Target, a four-helix bundle protein from Candidatus Amesbacteria (possibly one domain of it): MNKKVFTNQLLRSTTSIGANFEEATESQTGKDVIYKLSVVKKEAKENLYWLDLISEAFPVLKVNCATLLQENVELIRIFASIISKKKANLNY

Starting antibody Fv: VH: EVQLVESGGGLVQPGGSLRLSCAASGFKIFYFDIHWVRQAPGKGLEWVASIELIVGETSYADSVKGRFTISADTSKNTAYLQMNSLRAEDTAVYYCARLMFDGNGDYYGDGFDYWGQGTLVTVSS VL: DIQMTQSPSSLSASVGDRVTITCRASQSIRNYLAWYQQKPGKAPKLLIYSASSLQSGVPSRFSGSRSGTDFTLTISSLQPEDFATYYCQQLLSDVFTFGQGTKVEIK

The site is helical, running from Lys31 to Glu56 and from Val73 to Ala80, with charged side chains among tyrosines and aliphatic residues. Binder residues are marked VH or VL and numbered sequentially along each chain, not by an antibody scheme; unmarked residues are the target's. All structures and binding changes here are computed, and none is confirmed by measurement. The reference is the best design so far, initially the starting Fv.

Step 1 changes VH isoleucine 54 to tryptophan, VH phenylalanine 101 to aspartate and VL tyrosine 32 to glutamate. VH Ile54 packs on Lys45 and Ile76, with a backbone hydrogen bond to Arg77; VH Phe101 lies against Lys45, Glu46 and Tyr49; VL Tyr32 grazes Val39 and Lys42. The binder with these replacements is predicted to underperform the reference by far. No reliable pose emerges. Crowding at VH 54 or a negative charge beside Glu46 could be responsible.

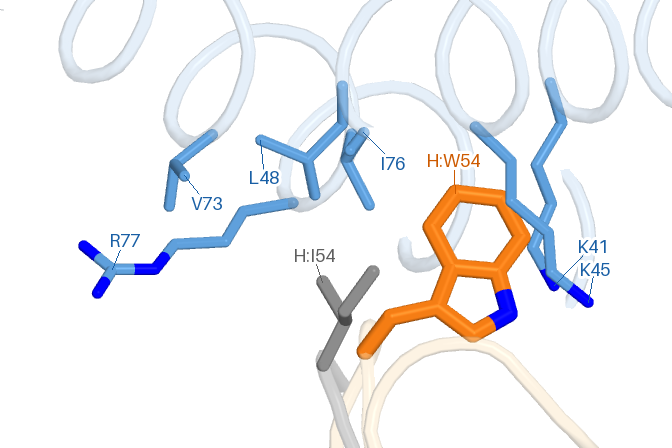
VH isoleucine 54 to tryptophan near Lys45, Ile76 and Arg77, with the old side chain gray, the new one orange and target residues blue. Only one of the repeated predictions is pictured each time, with dashes for its possible hydrogen bonds; a bond that most other predictions lack is treated as absent in the text.

Step 2 changes VL arginine 30, which only brushes Tyr35, to tyrosine. Under this replacement, predicted affinity hardly moves. The tyrosine packs on Tyr35 and hydrogen-bonds to target Asp32, but VH Tyr107 loses Glu43, perhaps cancelling the benefit. The reference stays.

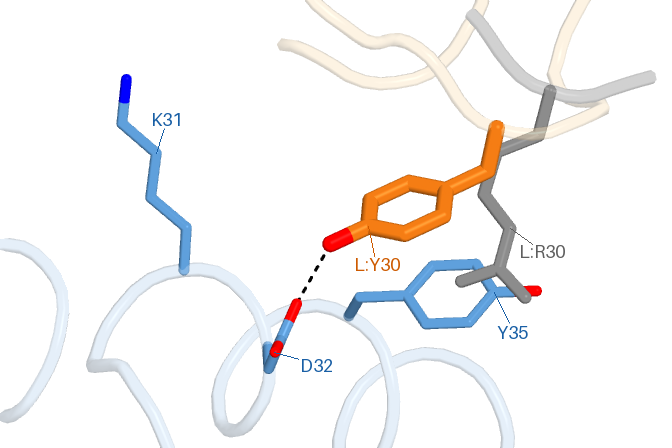
VL arginine 30 to tyrosine, with target Lys31, Asp32 and Tyr35.

Step 3 changes VL tyrosine 32, in slight contact with Val39 and Lys42, to aspartate. Introduced into the reference, it produces a predicted gain in binding. The aspartate sits against Tyr35 and hydrogen-bonds to it, so a short polar group seems more useful here than a loosely engaged ring. Packing also shifts elsewhere, with VH Tyr31 reaching Tyr49. This design becomes the reference.

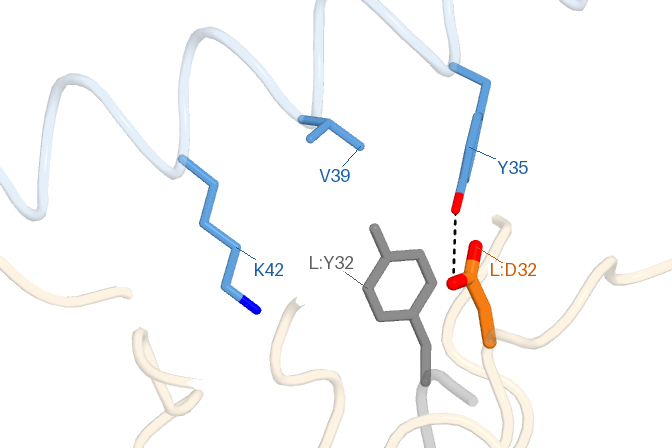
VL tyrosine 32 to aspartate, with Tyr35, Val39 and Lys42.

Step 4 changes VH lysine 28 to glycine, VH isoleucine 54 to leucine and VH glutamate 57 to isoleucine. The lysine forms salt bridges with Asp52 and Glu56, the isoleucine holds Lys45, Ile76 and Arg77, and the glutamate skims Lys41 and Ala80. This binder underperforms the reference in the prediction. The pose changes: VH Gly28 has no lasting contact, VH Leu54 packs on Leu48 instead, and VH Ile57 stays marginal. The lost salt bridges plausibly contribute.

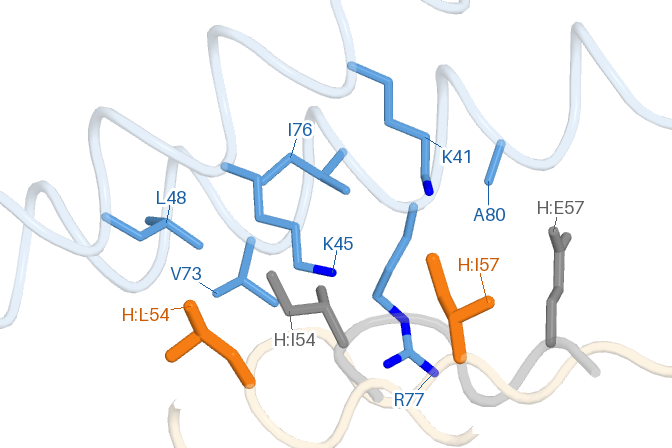
VH isoleucine 54 to leucine and glutamate 57 to isoleucine, with Lys41, Leu48, Ile76 and Ala80.

Step 5 changes VH tyrosine 31 to glycine, VH glutamate 52 to aspartate and VH glycine 103 to lysine. The tyrosine covers Leu48, Tyr49 and Asp52, hydrogen-bonding to the last; the glutamate pairs with Lys41 and Lys45; the glycine's backbone bonds to Arg12. Computed affinity moves sharply downward. VH Asp52 keeps the salt bridges and VH Lys103 trades Arg12 for Glu46, while VH Gly31 scarcely reaches the target. The missing ring is a likely cause, though not isolated.

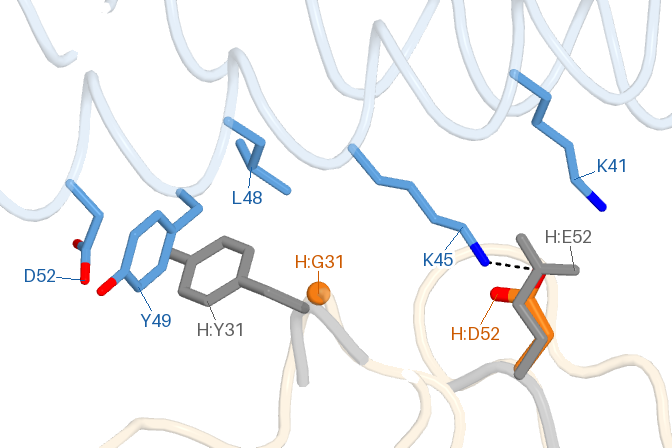
VH tyrosine 31 to glycine and glutamate 52 to aspartate, with target Lys41, Lys45, Leu48, Tyr49 and Asp52.

Step 6 changes VH phenylalanine 30 to isoleucine, VH aspartate 33 to tryptophan and VL aspartate 32 to tryptophan. The old residues respectively pack on Val73, pair with Lys45 and hydrogen-bond to Tyr35. Together the replacements produce a large predicted loss in binding. The complex cannot be placed with confidence. Bulky rings probably fit poorly where small acids made polar contacts.

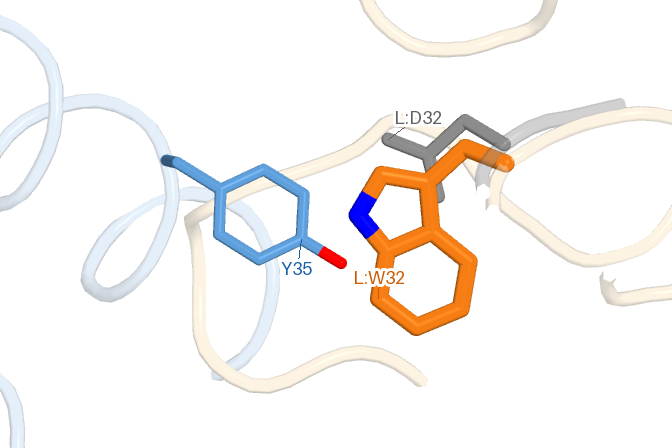
VL aspartate 32 to tryptophan beside Tyr35, with the variant laid onto the earlier pose.

Step 7 changes VH isoleucine 54, which contacts Lys45, Ile76 and Arg77, to valine. The binder with valine is expected to roughly match the reference. It keeps Ile76 and the backbone bond to Arg77, and exchanges Lys45 for Leu48. A smaller beta-branched hydrophobe apparently serves as well, and the reference stays.

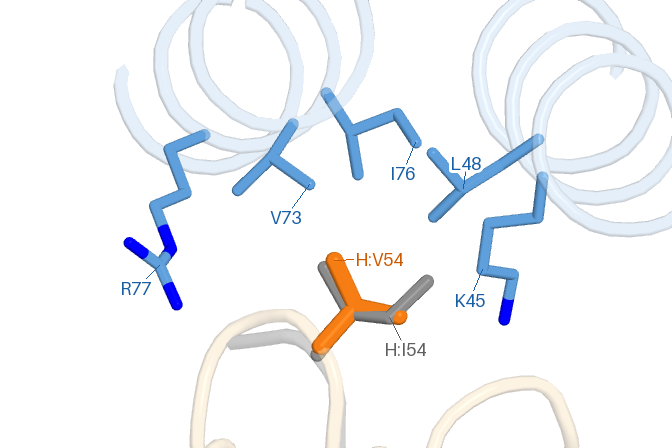
VH isoleucine 54 to valine, with Lys45, Leu48, Ile76 and Arg77.

Step 8 changes VH lysine 28 to histidine, VH isoleucine 54 to glutamate and VH valine 55 to glutamine. The lysine bridges to Asp52 and Glu56, while the other two lie across Lys45, Ile76, Arg77 and Ala80. Under these replacements, modelled affinity falls steeply. No dependable pose is found. Weaker charge pairing and polar groups on a hydrophobic patch may both matter.

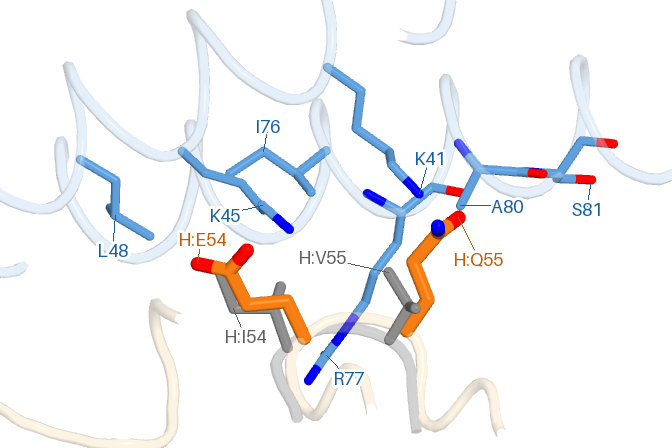
VH isoleucine 54 to glutamate and valine 55 to glutamine near Ile76, Arg77 and Ala80, with the variant laid onto the earlier pose.

Step 9 changes VH isoleucine 54 to threonine, VH methionine 100 to valine and VH glycine 105 to glutamate. The isoleucine meets Lys45, Ile76 and Arg77, the methionine's backbone bonds to Lys42, and the glycine grazes Arg12. The combination produces a predicted loss in binding. VH Thr54 packs on Val73 and Ile76 and keeps the Arg77 bond, but the other new residues make no steady contact. VH Tyr31 and VH Phe101 both leave Tyr49, which may explain part of the loss.

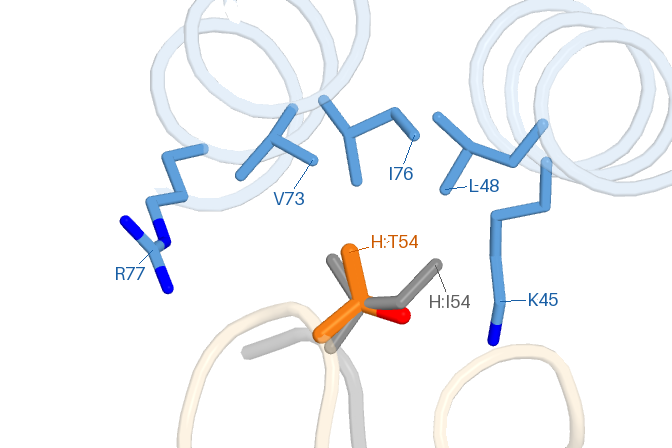
VH isoleucine 54 to threonine, with Val73, Ile76 and Arg77.

Step 10 changes VH phenylalanine 101 to methionine, VH aspartate 102 to serine and VL arginine 30 to tyrosine. The phenylalanine packs on Lys45, Glu46 and Tyr49, the aspartate brushes Glu46, and the arginine now pairs with target Asp32 and rests on Tyr35. This binder is predicted to outbind the reference. VH Met101 keeps the ring's partners, VH Ser102 hydrogen-bonds to Glu46, and VL Tyr30 engages target Asp32 and Tyr35. VH Tyr107 also gains packing. Relief of acid-to-acid repulsion at Glu46 is plausible but not isolated. All three replacements enter the reference.

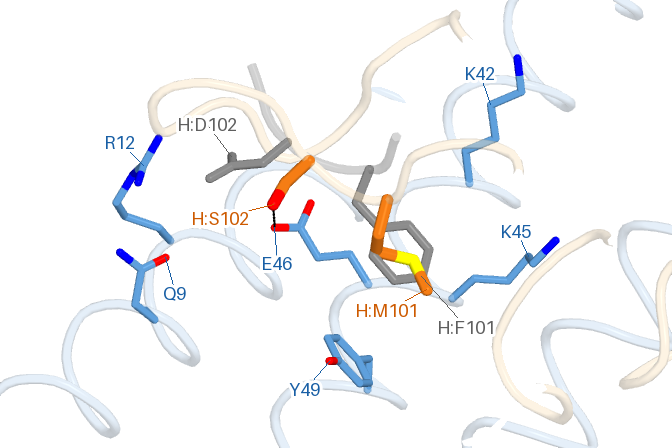
VH phenylalanine 101 to methionine and aspartate 102 to serine, with Lys45, Glu46 and Tyr49.

Step 11 changes VH tyrosine 107 to serine, VH tyrosine 108 to alanine and VL leucine 92 to tyrosine. VH Tyr107 touches Arg12, Ser13, Ser16 and Glu43, VH Tyr108 packs on Val39 and Lys42, and the leucine meets Tyr35. Predicted affinity moves upward. The backbones of VH Ser107 and VH Asn104 bond to Lys42. VH Ala108 nestles against Tyr35, Ser38 and Val39, its backbone bonding to Tyr35, on which VL Tyr92 also packs. Smaller side chains may let the loop settle closer to the helix. All three are carried forward.

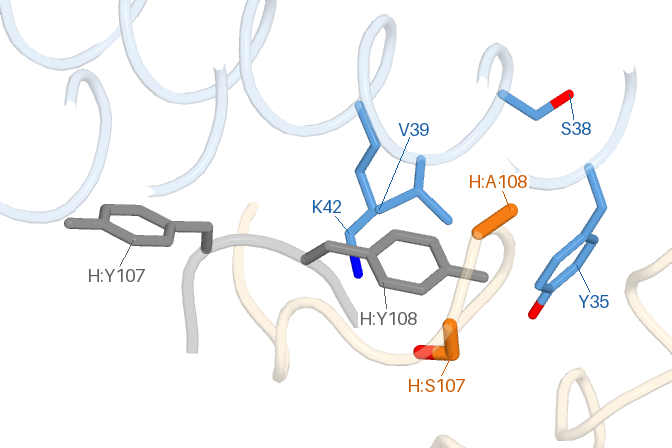
VH tyrosine 107 to serine and tyrosine 108 to alanine near Tyr35, Ser38, Val39 and Lys42, with the old binder laid onto the new pose.

Step 12 changes VH leucine 99, which has no steady target contact, to glutamate. It produces essentially no net change in computed binding. Nearby loop residues gain contacts, but the glutamate itself stays unengaged, which may be why it matters little. The reference stays.

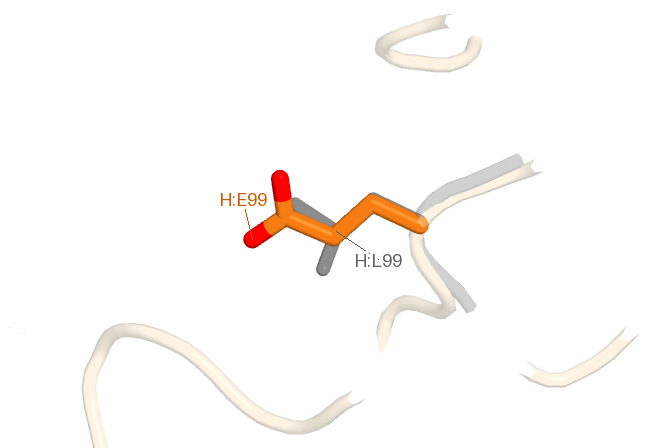
VH leucine 99 to glutamate, with no target residue close enough to draw.

Step 13 changes VH leucine 99 to glutamate, VH methionine 101 to phenylalanine and VL serine 93 to glycine. Only the methionine has steady contacts, with Glu46 and Tyr49. This binder about matches the reference in the prediction. VH Glu99 now pairs with Lys42 and VH Phe101 adds Lys42 and Lys45, while VL Gly93 stays clear. However, VH Asn104 and VH Ser107 release Lys42, and VH Glu57 takes over Lys41 from VH Glu52. Contacts seem largely traded, and the reference stays.

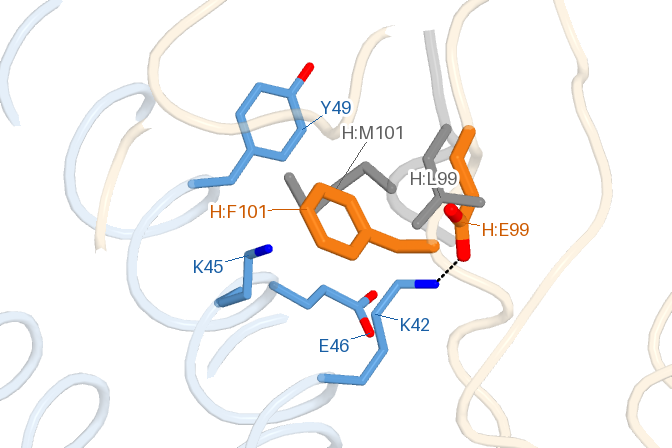
VH methionine 101 to phenylalanine and leucine 99 to glutamate, with Lys42, Lys45, Glu46 and Tyr49.

Step 14 changes VH methionine 101 to phenylalanine, VH serine 107 to aspartate and VH alanine 108 to tyrosine. The methionine touches Glu46 and Tyr49, the serine Lys42, and the alanine Tyr35, Ser38 and Val39. Expected affinity moves downward. Both rings pack on the target, but VH 104, 107 and 108 lose their backbone bonds, and VH Asp107 grazes the like-charged Glu43. Since phenylalanine is tolerated in step 13, the other two replacements are likelier causes.

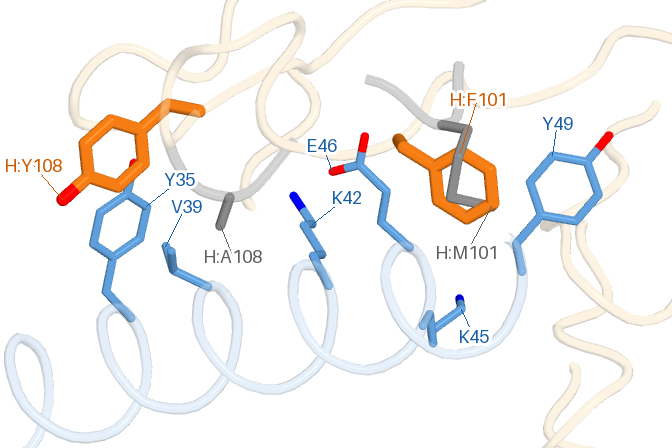
VH alanine 108 to tyrosine and methionine 101 to phenylalanine near Tyr35, Val39, Glu46 and Tyr49, with the old binder laid onto the new pose.

Step 15 changes VH tyrosine 31 to glycine, VH serine 107 to glycine and VL tyrosine 30 to leucine. VH Tyr31 covers Leu48, Tyr49 and Asp52, the serine bonds to Lys42, and VL Tyr30 engages target Asp32 and Tyr35. The replacements produce a large predicted loss in binding. Both glycines make only glancing contact, VL Leu30 keeps just Tyr35, and the VH loop's backbone bonds to Lys42 and Tyr35 disappear. The echo of step 5 suggests that VH Tyr31 matters, although it is never replaced alone.

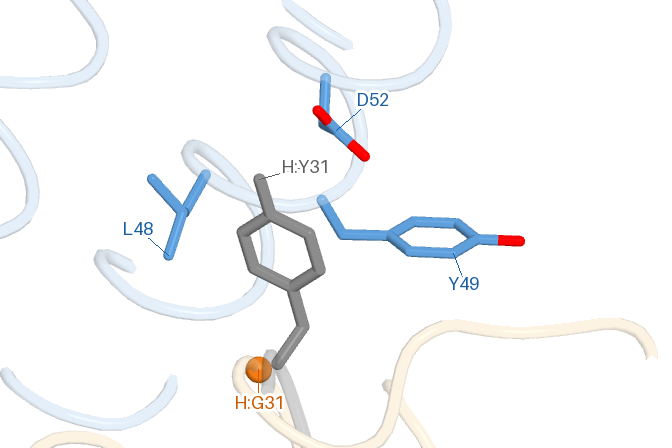
VH tyrosine 31 to glycine, with target Leu48, Tyr49 and Asp52.

The best design comes from step 11 and carries VH Met101, Ser102, Ser107 and Ala108 with VL Tyr30, Asp32 and Tyr92. It is predicted to bind far better than the start, with a confidently modelled interface.

Final sequence: VH: EVQLVESGGGLVQPGGSLRLSCAASGFKIFYFDIHWVRQAPGKGLEWVASIELIVGETSYADSVKGRFTISADTSKNTAYLQMNSLRAEDTAVYYCARLMMSGNGDSAGDGFDYWGQGTLVTVSS VL: DIQMTQSPSSLSASVGDRVTITCRASQSIYNDLAWYQQKPGKAPKLLIYSASSLQSGVPSRFSGSRSGTDFTLTISSLQPEDFATYYCQQLYSDVFTFGQGTKVEIK

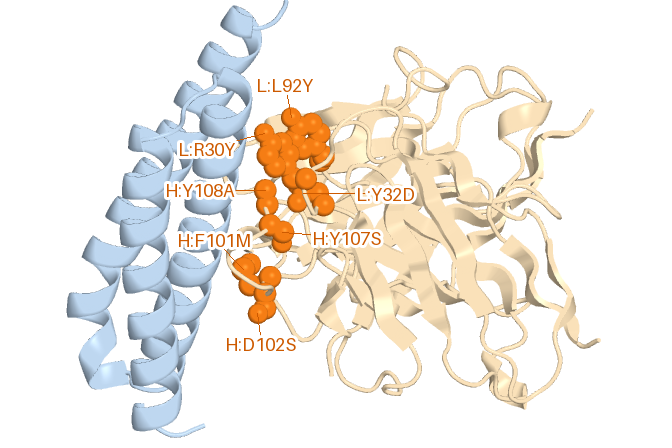
The final complex, with the target pale blue, the binder pale orange and side chains that differ from the start as orange spheres.

The predictions favor a binder that answers this target's charges: lysine at VH 28 for Asp52 and Glu56, and acids at VH 33, 52 and 110 for Lys41, Lys42 and Lys45. Around Leu48 and Tyr49 they favor tyrosine at VH 31, phenylalanine at VH 32 and methionine or phenylalanine at VH 101. Ile76 and Ala80 suit compact hydrophobes, isoleucine or valine at VH 54 and valine at VH 55. Tyr35 is best met by aspartate at VL 32, the only replacement to give a predicted gain alone, with tyrosines at VL 30 and 92 alongside. Small residues at VH 107 and 108 appear to let the backbone bond to Lys42 and Tyr35.

The predictions argue against glycine at VH 28 or 31, bulky or polar groups at VH 54, tryptophan in place of the interface aspartates, and acids facing Glu43 or Glu46, though each warning rests on replacements made in combination.